Biochemist: The target is a winged helix-turn-helix transcriptional regulator from Hyphomicrobiales. What surface does the binder cover?

Structural biologist: A largely hydrophobic, helical one, formed by stretches near either end of the target sequence. The binder, a 63-residue miniprotein, lays two helices against it. All structures and binding effects here are computed, not measured.

Biochemist: The target sequence is MDAKATPGQPEFDAAELDEMSKNARQASDFLKAMSHEHRLMILCLLMQQERTVSELESMLGIRQSNVSQQLQRLRGERLVATRRDGKQVYYILASEEARAVIGVLYDLFCSKLIESCKPASH

The starting binder is SSAELDEIEQALEELLAILIQAAAAAEDPEEGRRKAASAIRWVREILRQVREMKRREEEEEEQ

With the best design so far as each mutant's parent, what does I18M do?

Structural biologist: Binder Ile18, in the first helix, only grazes target Leu105. The replacement is predicted to weaken binding. The mutant has no reliable pose, so contacts cannot say why, and the parent stays.

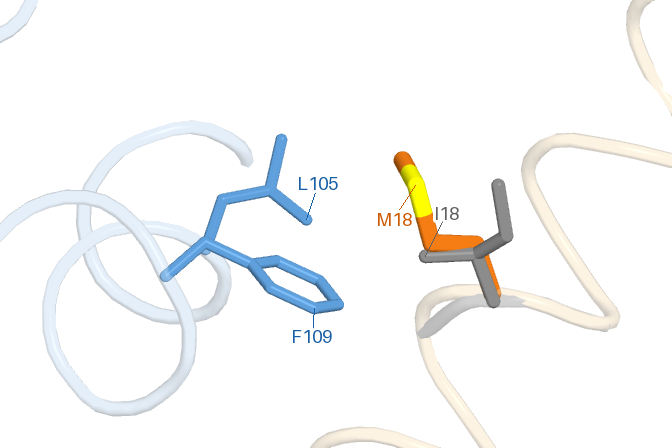
I18M overlaid on the parent's pose near target Leu105 and Phe109, with the old side chain gray, the new one orange and target residues blue. Here and below, any dashes link polar atoms that lie close in one sampled model; the discussion ignores those that don't recur across predictions.

Biochemist: What about E4Q?

Structural biologist: Binder Glu4, early in the first helix, has no consistent partner on the target. This mutant is expected to be a weaker binder and is dropped. Its placement is uncertain. A negative charge is lost, but no contact explains the result.

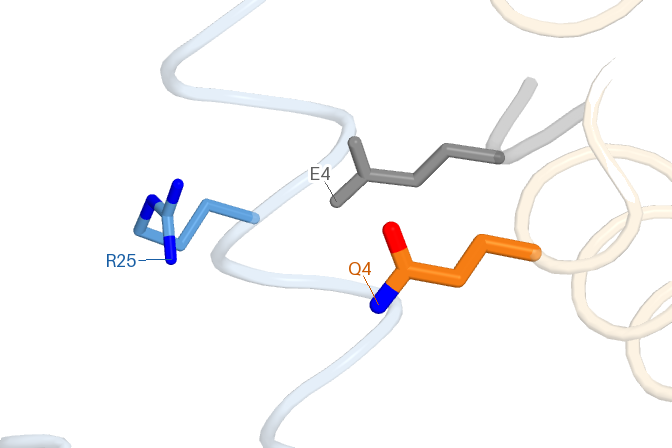
E4Q with target Arg25.

Biochemist: And A22S+M53I?

Structural biologist: Binder Ala22 rests on target Leu108, while Met53, in the second helix, lies against target Met20 and Ser21. The pair is predicted to strengthen binding and becomes the parent. Ser22 brushes target Val104, Leu105 and Leu108, and Ile53 keeps Met20. Binder Leu19 gains target Leu105, though binder Lys35 loses its salt bridge to target Asp107. Better hydrophobic packing may outweigh that loss, but neither replacement can be credited alone.

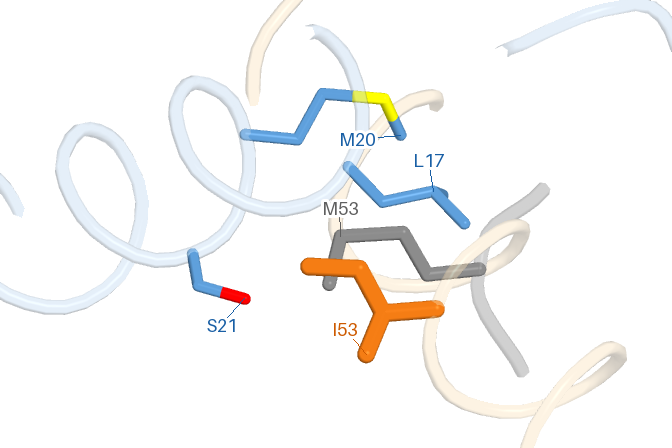
M53I with target Leu17, Met20 and Ser21.

Biochemist: How does L19W+R48V fare?

Structural biologist: Binder Leu19 nestles against target Val101, Val104 and Leu105; Arg48, in the second helix, skims target Phe12. A much weaker binder is expected, with no dependable pose. Tryptophan may be too bulky for the space leucine fills, although R48V could contribute.

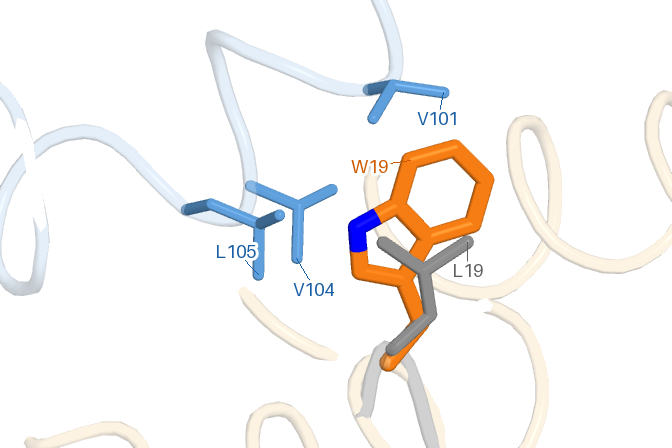
L19W overlaid on the parent's pose, with target Val101, Val104 and Leu105.

Biochemist: What happens with I18M+E62D?

Structural biologist: Binder Ile18 still just reaches target Leu105, and Glu62, near the C-terminus, makes no lasting contact. Together the replacements are predicted to strengthen binding, so both are kept. Met18 packs against target Leu108 and Phe109, binder Ser22 gains a hydrogen bond to the backbone of target Val104, and Asp62 stays free.

Flexible methionine plausibly reaches hydrophobic surface that isoleucine misses. Yet I18M alone fared worse in the starting design, so the difference may depend on A22S+M53I or on E62D.

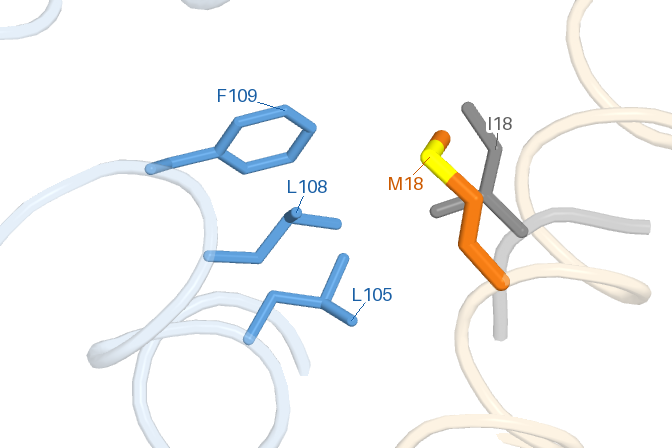
I18M with target Leu105, Leu108 and Phe109.

Biochemist: Next, L12P+L15K?

Structural biologist: In the binder's first helix, Leu12 meets target Leu31 and Leu15 meets target Val101. These replacements are predicted to weaken binding sharply, and no convincing complex emerges. Proline disrupts helices and lysine brings charge to a hydrophobic surface, so either could be responsible.

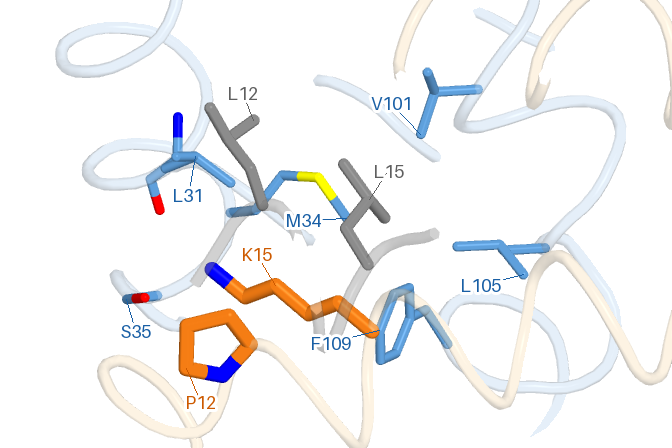
L12P+L15K overlaid on the parent's pose, with target residues including Leu31 and Val101.

Biochemist: And A39G+R55K?

Structural biologist: Both are in the binder's second helix, where Ala39 sits against target Ala100 and Val101 and Arg55 has no steady partner. The mutant is expected to be a far weaker binder. Its pose is unresolved. Glycine removes a packing methyl group and loosens helices, making it the likelier cause, though it is not isolated.

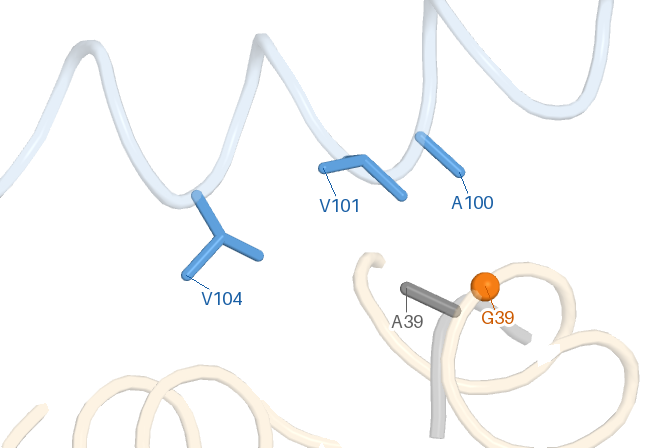
A39G with target Ala100, Val101 and Val104.

Biochemist: What does I8L do?

Structural biologist: Binder Ile8, in the first helix, contacts target Ser28. This replacement is predicted to strengthen binding and joins the parent. Leu8 keeps Ser28 and adds target Ala24. Leucine branches farther from the backbone, which probably fits this surface of small side chains better, and it also favors helices.

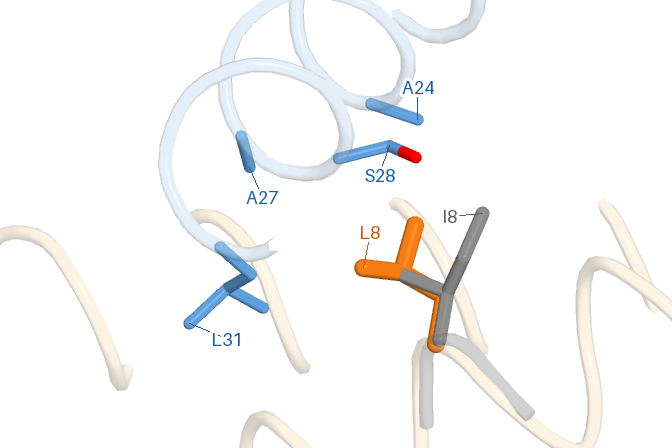
I8L with target Ala24, Ala27, Ser28 and Leu31.

Biochemist: What about S22G+I46L?

Structural biologist: Binder Ser22 hydrogen-bonds to the backbone of target Val104, and Ile46, in the second helix, leans on target Asn23. Here the expectation is a much weaker binder. Gly22 lacks that bond and only grazes target Leu108. Leu46 keeps Asn23 and adds target Ala27, which binder Leu8 also gains and binder Trp42 loses. Binder Glu52 picks up target Phe12, while binder Ile53 leaves target Leu17. The missing bond, a looser helix or the shifted packing could each matter.

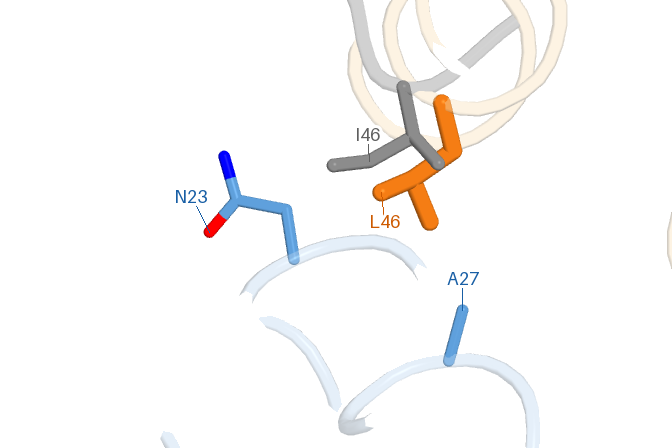
I46L with target Asn23 and Ala27.

Biochemist: And L8M+L15T?

Structural biologist: Binder Leu8 covers target Ala24 and Ser28, and Leu15 touches target Val101. The combination is predicted to weaken binding greatly, leaving no trustworthy pose. Threonine is shorter and more polar than leucine and may cover Val101 poorly, but methionine's share is unknown.

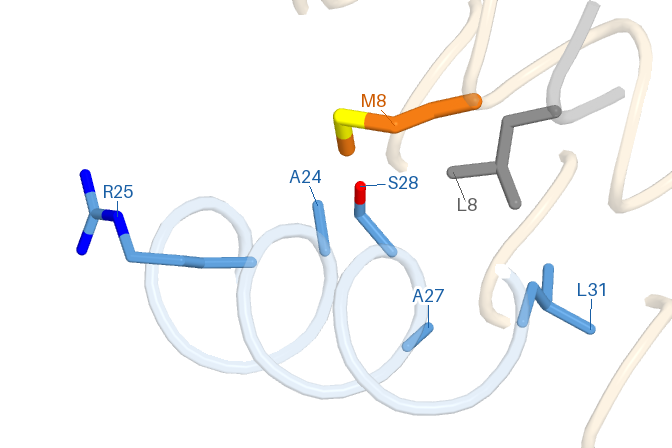
L8M with target Ala24, Arg25, Ala27, Ser28 and Leu31.

Biochemist: How about S22F+R56K?

Structural biologist: Binder Ser22 has its bond to target Val104. In this parent, Arg56, late in the second helix, forms a salt bridge with target Glu16 and a hydrogen bond to the backbone of target Asp13. The mutant is expected to be a far weaker binder.

Phe22 lies against target Val104, Asp107 and Leu108, and Lys56 against target Leu17, without the old polar bonds. Binder Lys35 packs and pairs with target Asp107, and binder Leu8 gains target Ala27. However, binder Leu19 loses target Val101 and Leu105, and binder Ala36 loses Val104. The ring may prop the surfaces apart, and lysine may not replace arginine's broader bonding group.

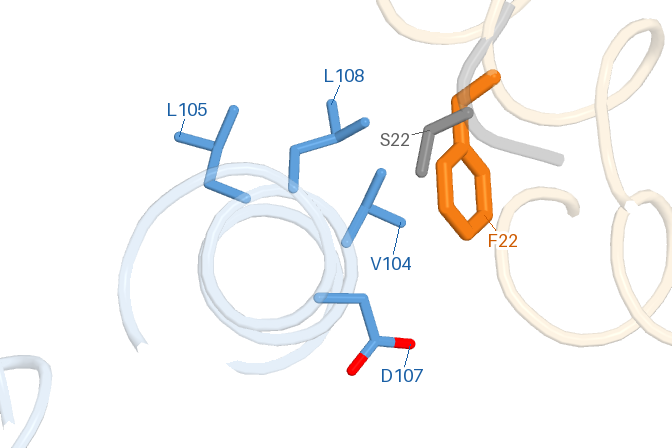
S22F with target Val104, Leu105, Asp107 and Leu108.

Biochemist: What comes of A11G+M18F?

Structural biologist: Binder Ala11 lightly touches target Leu31, and Met18 now rests on target Leu105 and Phe109. The pair is predicted to weaken binding. Gly11 still skims Leu31, and Phe18 adds target Leu108. Binder Leu8 gains target Ala27, and binder Lys35 bridges to target Asp107. But binder Ser22 trades its hydrogen bond for contact with Leu108, and binder Leu19 loses target Val101 and Leu105. A rigid ring may displace its neighbors, or glycine may destabilize the helix.

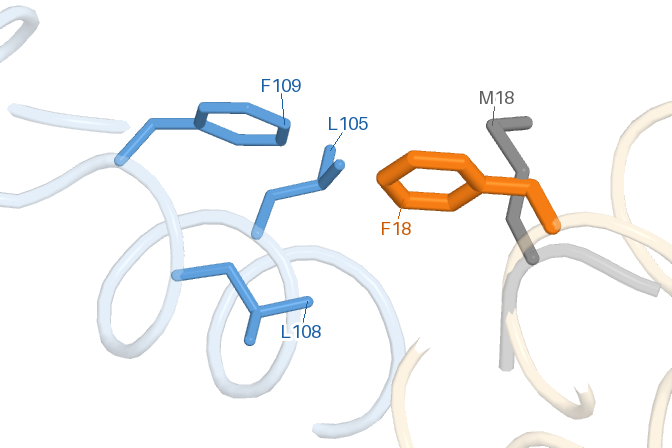
M18F with target Leu105, Leu108 and Phe109.

Biochemist: And L15M+W42R?

Structural biologist: Binder Leu15 contacts target Val101, while Trp42, in the second helix, spans target Ala27, Phe30, Glu97 and Val101. A far weaker binder is expected, and its position cannot be pinned down. Arginine probably cannot replace a broad aromatic face on this mostly hydrophobic patch, though L15M may also cost something.

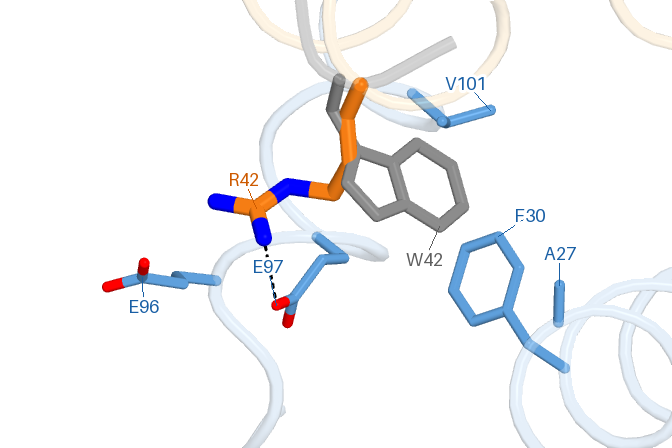
W42R with target Ala27, Phe30, Glu96, Glu97 and Val101.

Biochemist: What about L19F+I53H?

Structural biologist: Binder Leu19 sits among target Val101, Val104 and Leu105, and Ile53 lies on target Leu17 and Met20. These replacements are predicted to weaken binding substantially. With no reliable pose, I can only suggest that phenylalanine crowds its site or that histidine is too polar for its neighbors.

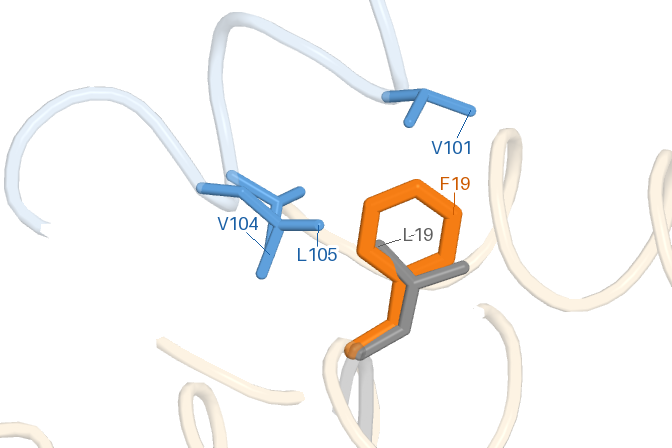
L19F overlaid on the parent's pose, with target Val101, Val104 and Leu105.

Biochemist: And A39H+W42I?

Structural biologist: Binder Ala39 fits against target Ala100 and Val101, beside the patch that Trp42 covers. This mutant is expected to be a much weaker binder, with no settled arrangement. Histidine may overfill alanine's space, while isoleucine, although hydrophobic, may cover too little of tryptophan's.

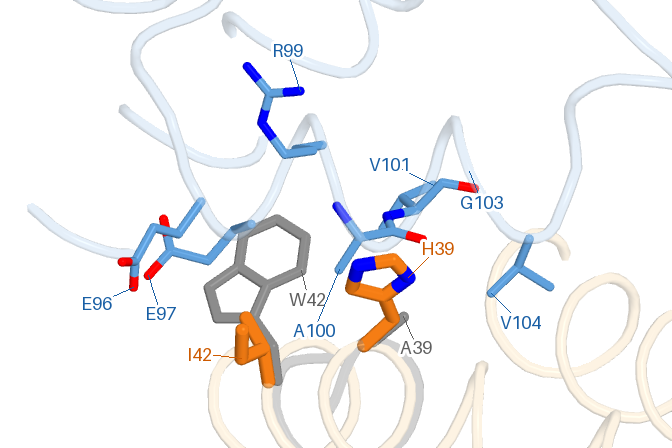
A39H+W42I overlaid on the parent's pose, with target residues including Glu97, Ala100 and Val101.

Biochemist: How does L8V+L19T do?

Structural biologist: Binder Leu8 reaches target Ala24 and Ser28, and Leu19 reaches target Val101, Val104 and Leu105. The pair is predicted to weaken binding severely, without a credible pose. Both new side chains are shorter and branch next to the backbone, so they may leave gaps and suit the helix less well.

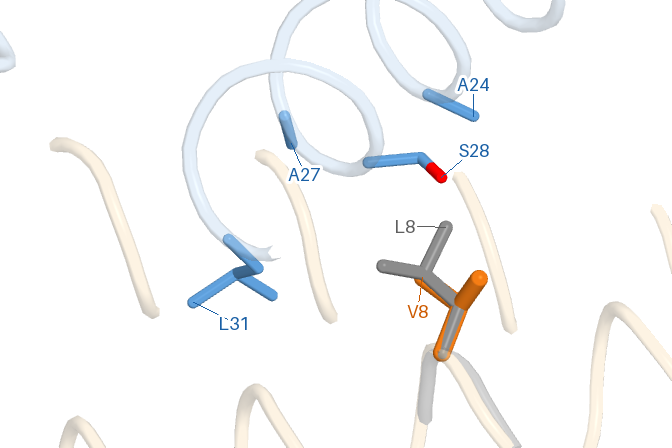
L8V overlaid on the parent's pose, with target Ala24, Ala27, Ser28 and Leu31.

Biochemist: And A36V+R56L?

Structural biologist: Binder Ala36, in the second helix, touches target Val104, and Arg56 bonds to target Asp13 and Glu16. The result is expected to be a far weaker binder, and its placement is unclear. Leucine cannot form arginine's polar bonds, and valine may crowd Val104; the effects cannot be separated.

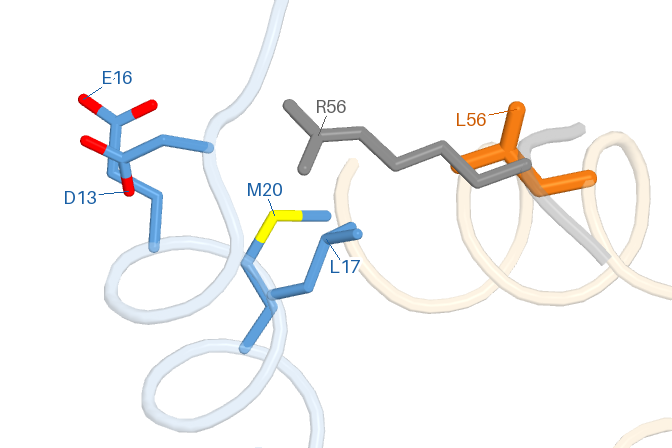
R56L with target Asp13, Glu16, Leu17 and Met20.

Biochemist: Which design is best overall?

Structural biologist: The one carrying I8L+M18's parent changes, in full I8L+I18M+A22S+M53I+E62D. It is expected to be a much stronger binder than the starting design, and its interface is predicted with confidence.

Its sequence is SSAELDELEQALEELLAMLIQSAAAAEDPEEGRRKAASAIRWVREILRQVREIKRREEEEEDQ

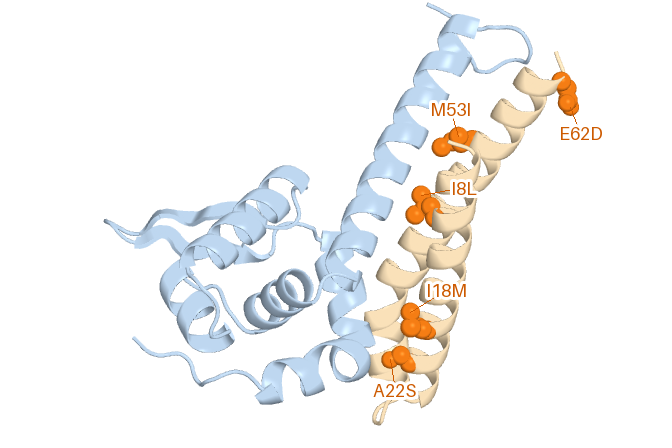
The final complex, with the target pale blue, the binder pale orange and side chains that differ from the start as orange spheres.

Biochemist: So what does this target want from a binder?

Structural biologist: The predictions favor closely fitted hydrophobic side chains with a few polar bonds. On the binder's first helix, that means leucines at 8, 12, 15 and 19, covering target Ala24, Ser28, Leu31, Val101, Val104 and Leu105. In this background they also favor flexible Met18 by target Leu105 and Phe109, and small Ser22 bonding to the backbone of target Val104.

On the second helix, they favor alanines at 36 and 39 against target Ala100, Val101 and Val104, broad Trp42 over target Ala27, Phe30, Glu97 and Val101, and Ile53 on target Leu17 and Met20. Binder Ile46, Gln49 and Glu52 cover target Met20 and Asn23, with Gln49 hydrogen-bonding to Asn23, and Arg56 engages target Asp13 and Glu16.

They argue against rings at binder positions 18, 19, 22 and 39, glycine or proline within the helices, polar replacements for the interface leucines, and giving up Trp42 or Arg56. Those warnings come from paired replacements, so each is less certain for any one position.